The target is the minor tail protein: MADLHKRSVQEAVNLSVGGGWSVATVATHGGTSNTDTIHFSLDENTSQIGVYSAVELFFNFATSATDVTVGNDMILPAETLVFIAVPRGLGSTIVFNHLGKGSAGAVRIVEI

The starting design is a 63-residue minibinder: SMKFLIHKDLRTGETLAAAQSTEYETLLLIKEALIKLFSKVKETGFYFYDEDGNLLFFERQIN

Structure prediction before any mutation:
Amino acid sequence: MADLHKRSVQEAVNLSVGGGWSVATVATHGGTSNTDTIHFSLDENTSQIGVYSAVELFFNFATSATDVTVGNDMILPAETLVFIAVPRGLGSTIVFNHLGKGSAGAVRIVEI
Amino acid sequence: SMKFLIHKDLRTGETLAAAQSTEYETLLLIKEALIKLFSKVKETGFYFYDEDGNLLFFERQIN
Repeated sequence: MADLHKRSVQEAVNLSVGGGWSVATVATHGGTSNTDTIHFSLDENTSQIGVYSAVELFFNFATSATDVTVGNDMILPAETLVFIAVPRGLGSTIVFNHLGKGSAGAVRIVEI
Repeated sequence: SMKFLIHKDLRTGETLAAAQSTEYETLLLIKEALIKLFSKVKETGFYFYDEDGNLLFFERQIN
């Protein structure tokens, strides 16, 4: 196997300083009920997303618009750039569902 | 100093996630989320790097 982990570190560094955020979708959280979940439908060709949230963010990937279940779904830390492979094995329709933890703030999402 | 987390499927070589933070604790929280998110991937690895690209730590995850 080629030394992909060294290349991946360089790719992560390059993306963190790149201009790709100018095309990011921005969502703004204000409510904290599970039904305040924002449902972001991913393009069928999207293989990764970049996520940067001003607030801690509950999230899931599902095959439909699916409310977050606080306490059961995954949490991303605030103010941290994360790139996540879309779990394409779930199906052709995948939704990134997300809800701000306890505070209002913007979430920036880039499909790659 | 900035630190990096790379999450890989060790059987295919695919990169599953990447994150950066000045705080190791933040990357460890992201690791816990990734373990849950990719719990169906049979064998994954977490690579932690410093800003110069030196590998600080590697953790294998078998699911």

At the site, the binder's second strand pairs with a target strand through backbone hydrogen bonds to Leu81, Phe83 and Ala85. The binder's helix covers a mostly hydrophobic patch that includes target Phe61, Met74, Pro77 and Val82.

All structures and binding outcomes here are computational estimates, and none has been measured. Each variant makes swaps in the best binder so far, called the working design, and is compared with it.

## Variant 1

Problem: Binder Gly13 sits in a loop without steady target contact. What does Gly13Leu do?

Solution: Predicted affinity falls sharply, and no reliable binding pose emerges. The loop may depend on glycine's backbone flexibility.

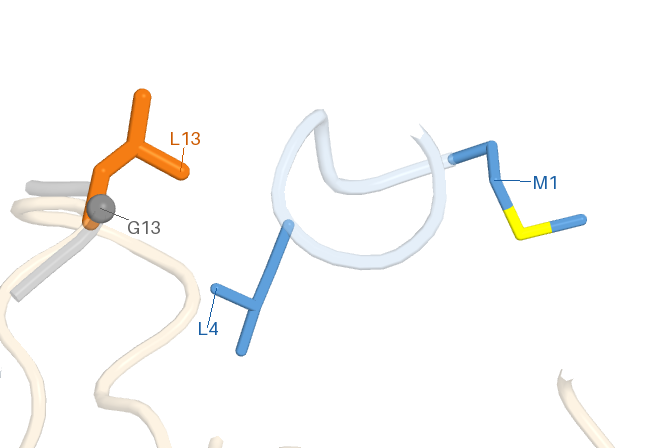
Gly13Leu, with the old residue gray, the new one orange, and target Met1 and Leu4 blue. Only one of the repeated predictions is pictured each time, with dashes for its possible hydrogen bonds; the discussion ignores those that don't recur across predictions.

## Variant 2

Problem: How does an aromatic ring, Gly13Tyr, fare at the same loop position?

Solution: The predicted loss is again large, with no trustworthy pose. Both bulky replacements fare badly, suggesting that the loop needs a small or flexible residue. Gly13 stays.

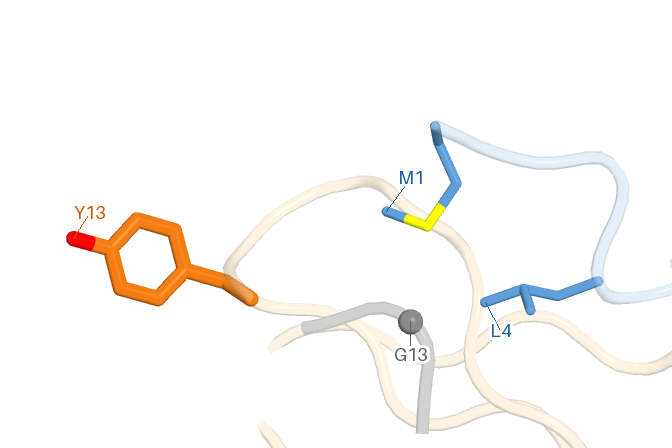
Gly13Tyr, laid onto the earlier pose near target Met1 and Leu4.

## Variant 3

Problem: Binder Ala18 shares a backbone hydrogen bond with target Phe83, while Tyr47, in the binder's third strand, has no steady contact. What follows from Ala18Lys with Tyr47Trp?

Solution: The pair is predicted to be very harmful and is dropped. The binder cannot be placed confidently, and this variant cannot separate the swaps' effects.

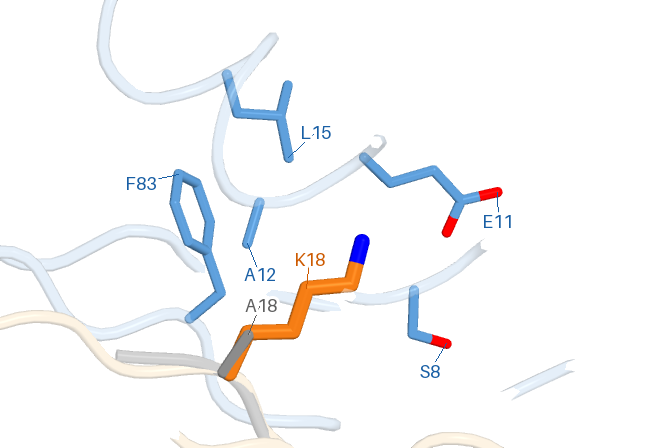
Ala18Lys, overlaid on the earlier pose near target Glu11, Ala12 and Phe83.

## Variant 4

Problem: What does Ala18Lys do alone, opposite target Phe83?

Solution: Predicted affinity decreases steeply, so Ala18 stays. The pose is again uncertain. Lysine suffices for a loss in this design, perhaps because its long chain fits poorly in the present surroundings.

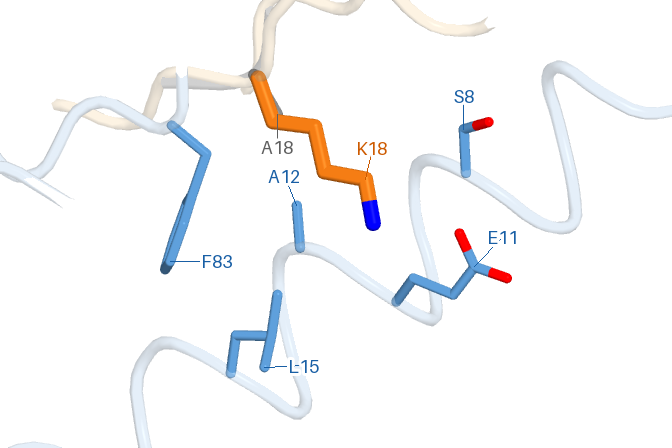
Ala18Lys on the earlier pose, beside target Ala12, Leu15 and Phe83.

## Variant 5

Problem: Binder Tyr47 has no lasting partner on the target. Does Tyr47His matter?

Solution: Predicted affinity increases, and His47 joins the working design. The smaller histidine has no steady partner either, so contacts do not explain the gain.

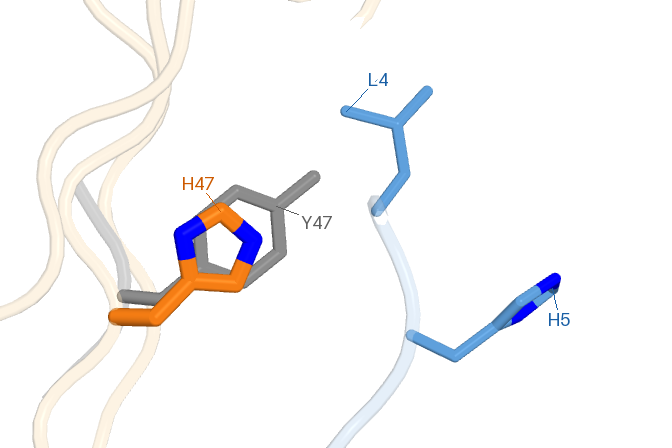
Tyr47His, shown with target Leu4 and His5.

## Variant 6

Problem: Binder Asp52 lies in a loop with no regular target contact. What happens when Asp52Phe trades its charge for a ring?

Solution: Predicted affinity is essentially unchanged. Phenylalanine finds no steady contact, probably leaving its hydrophobic surface unused. Asp52 stays.

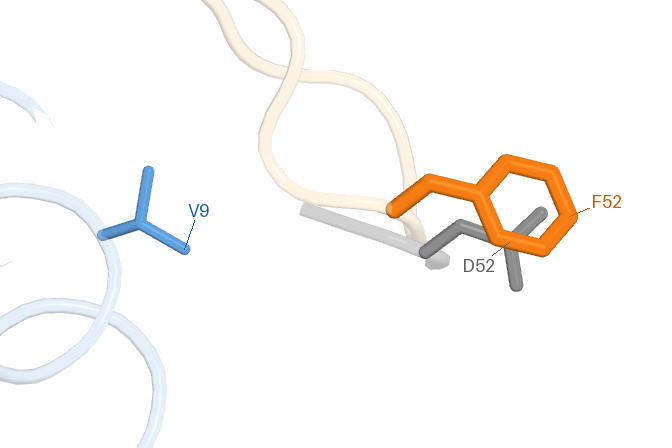
Asp52Phe, shown with target Val9.

## Variant 7

Problem: Binder Leu16 pairs its backbone with target Ala85, and helix residue Leu37 rests against target Phe59, Phe61 and Met74. How do Leu16Phe and Leu37Ala fare together?

Solution: The variant is predicted to bind far more weakly and has no dependable pose. Alanine may leave the hydrophobic patch uncovered, or phenylalanine may crowd the paired strands. Both leucines remain.

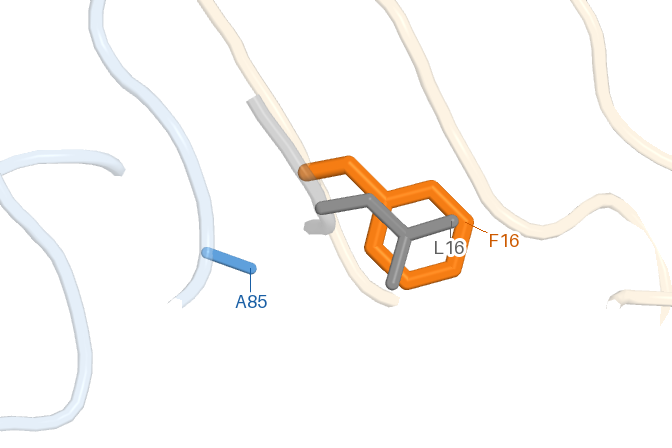
Leu16Phe beside target Ala85.

## Variant 8

Problem: Binder loop residue Thr15 grazes target Ala85, and helix residue Ala33 lies against target Met74. What comes of Thr15Leu with Ala33Phe?

Solution: A large predicted loss rules out the pair, and no convincing complex forms. A ring at position 33 may push the helix off the target, though neither swap is tested alone.

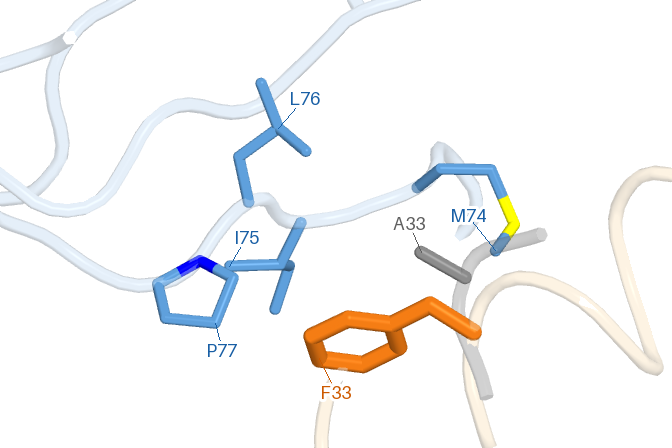
Ala33Phe near target Met74, Ile75 and Pro77.

## Variant 9

Problem: Thr26, in the binder's helix, touches target Pro77 and Thr80. What does Thr26Lys change?

Solution: Predicted affinity rises, and Lys26 is carried forward. It keeps the Pro77 contact and hydrogen-bonds to the backbone of target Ala78. The pose shifts, with binder Gln20 packing against target Leu81 and recovering the backbone bond seen at the start. Lysine's reach and the closer strand pairing may both contribute.

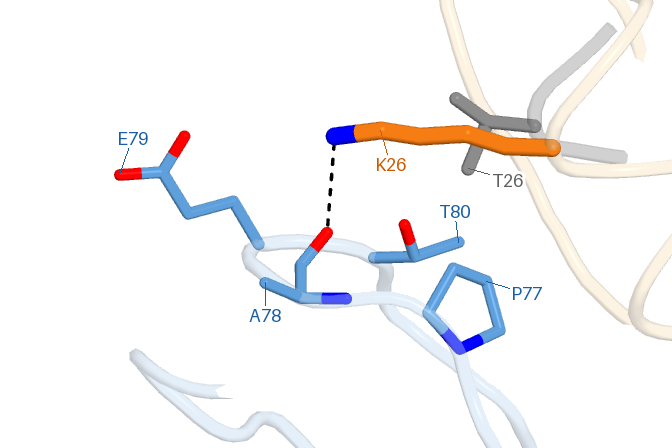
Thr26Lys beside target Pro77, Ala78, Glu79 and Thr80.

## Variant 10

Problem: Phe57, in the binder's fourth strand, makes no steady target contact. What is the effect of Phe57Ala?

Solution: The swap is predicted to be harmless but brings no gain, so Phe57 stays. Alanine also lacks contacts, consistent with a position outside the interface.

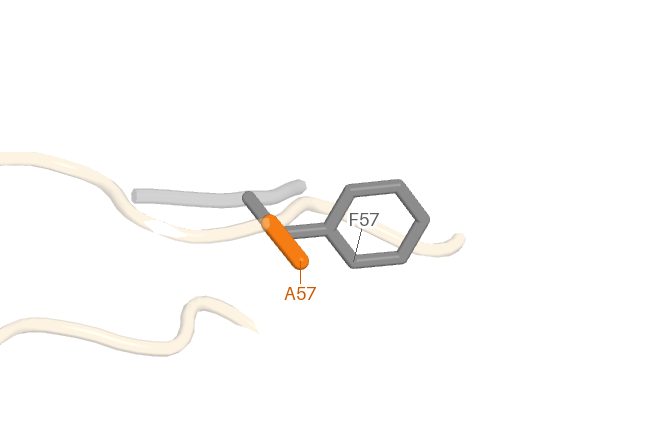
Phe57Ala, with no target residue near enough to draw.

## Variant 11

Problem: Ala19, in the binder's pairing strand, sits against target Val82. How does Ala19Met fare?

Solution: Predicted affinity falls a long way, and Ala19 is retained. Methionine touches target Thr80 as well as Val82, and binder Leu29 reaches target Ile75. However, binder Gln20 loses its backbone bond and packing with target Leu81, and binder Ile30 leaves target Thr80. The added bulk probably pries the strands apart.

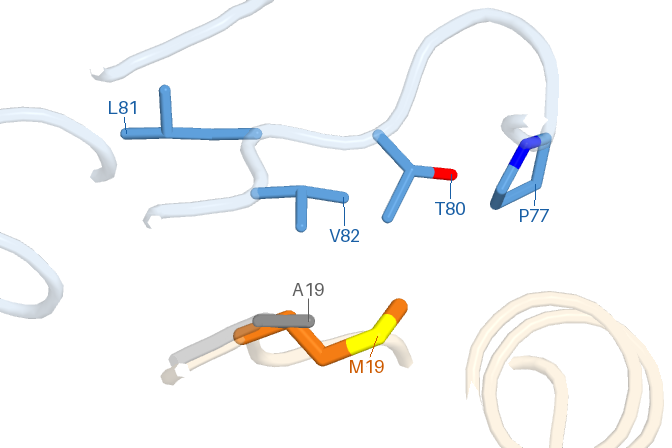
Ala19Met among target Pro77, Thr80, Leu81 and Val82.

## Variant 12

Problem: On the same strand, binder Ala17 only brushes target Phe83 and Ile84. What does Ala17Val do?

Solution: It is predicted to be very harmful and is set aside. Valine packs against target Ile84 and binder Ala18 meets target Ala12, but binder Gln20 and Ile30 lose their packing on target Leu81 and Thr80, respectively. The branched side chain may tilt the binder, trading one region's fit for another's.

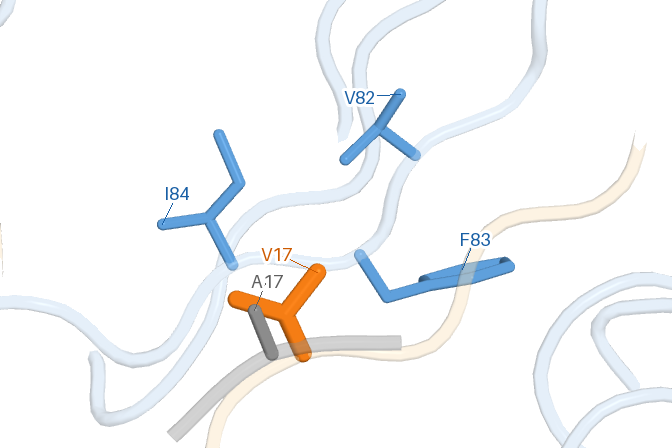
Ala17Val facing target Val82, Phe83 and Ile84.

## Variant 13

Problem: Binder Ala18 pairs with target Phe83, and helix residue Ile30 contacts target Pro77, Thr80 and Val82. What happens with Ala18Lys plus Ile30Val?

Solution: This variant is predicted to bind more tightly and becomes the working design. Lys18 keeps the Phe83 bond, lies against target Ala12 and Val13, and hydrogen-bonds to the Ala12 backbone. Val30 retains Pro77 and Val82 but not Thr80.

Since Ala18Lys alone gives a large predicted loss in variant 4, context appears decisive. The smaller valine may let lysine settle, but the binder now also carries His47 and Lys26, so no single swap earns the credit.

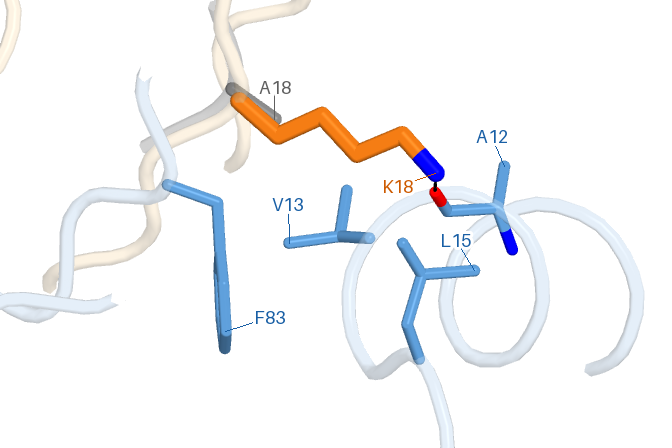
Ala18Lys with target Ala12, Val13, Leu15 and Phe83.

## Variant 14

Problem: Binder loop residue Leu55 skims target Met1 and Asp3. Does Leu55Ala make a difference?

Solution: Predicted affinity holds about level, and Leu55 stays. Alanine only grazes target His5, suggesting that these glancing contacts contribute little.

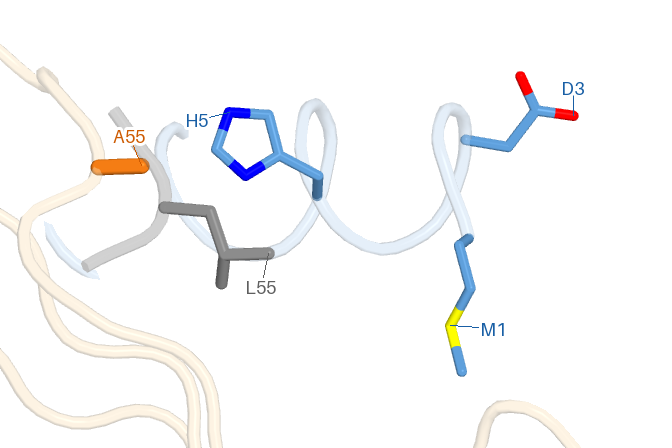
Leu55Ala near target Met1, Asp3 and His5.

## Variant 15

Problem: Binder Ala33 now rests on target Phe59 and Met74. What results from Ala33Tyr?

Solution: Predicted affinity decreases greatly, so alanine remains. Tyrosine touches target Met74 and Ile75 but not Phe59, and binder Lys36 loses its hydrogen bond to the backbone of target Asn72. The ring likely displaces the helix, which would also fit the variant containing Ala33Phe.

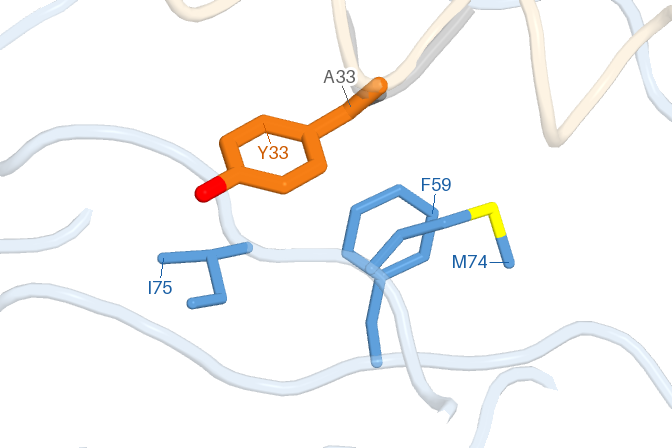
Ala33Tyr beside target Phe59, Met74 and Ile75.

## Variant 16

Problem: Binder Ala19 touches target Val82, while helix residue Lys36 bonds to the backbone of target Asn72 and leans on target Met74. What do Ala19Tyr and Lys36Phe do together?

Solution: The predicted loss is large, no reliable pose appears, and neither swap is kept. Tyrosine may crowd the strands as methionine seems to, and phenylalanine cannot supply lysine's side-chain hydrogen bond. Either could be responsible.

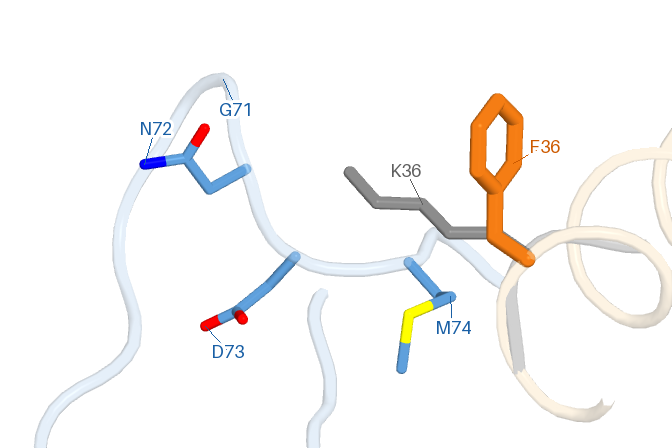
Lys36Phe, placed on the earlier pose near target Asn72, Asp73 and Met74.

## What this target wants

The best design is variant 13, which carries Ala18Lys, Thr26Lys, Ile30Val and Tyr47His and is predicted to bind far more tightly than the start.

Its sequence is: SMKFLIHKDLRTGETLAKAQSTEYEKLLLVKEALIKLFSKVKETGFHFYDEDGNLLFFERQIN

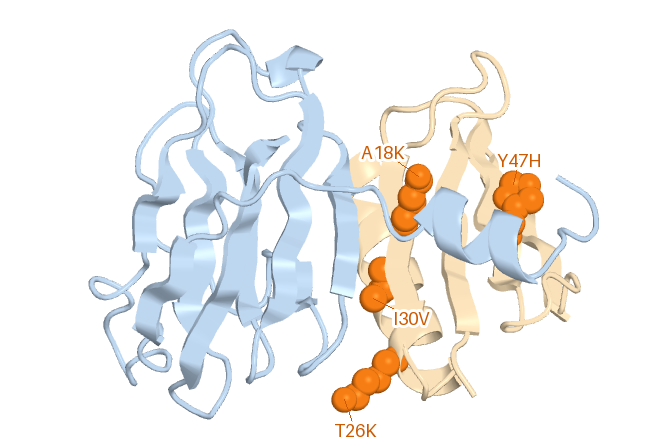
The final complex, with the target pale blue, the binder pale orange, and side chains that differ from the start as orange spheres.

The predictions favor a binder strand whose Leu16, Lys18 and Gln20 pair backbones with target Ala85, Phe83 and Leu81, with small alanines between them at 17 and 19. On the binder's helix, they favor aliphatic side chains: Val30 against target Pro77 and Val82, a compact Ala33 against Phe59 and Met74, and Leu37 against Phe61 and Met74.

Around this core, lysines combine packing with hydrogen bonding. Binder Lys18, Lys26 and Lys36 reach the backbones of target Ala12, Ala78 and Asn72, although Lys18 is favored only in the design that also has Lys26, Val30 and His47. Gly13 and His47 are preferred in the binder despite lacking steady contacts, while the swaps tried at 52, 55 and 57 matter little.

The predictions argue against added bulk at binder positions 13, 17, 19 and 33. Where the two proteins already fit closely, a larger side chain can gain a contact while costing the packing and hydrogen bonds nearby.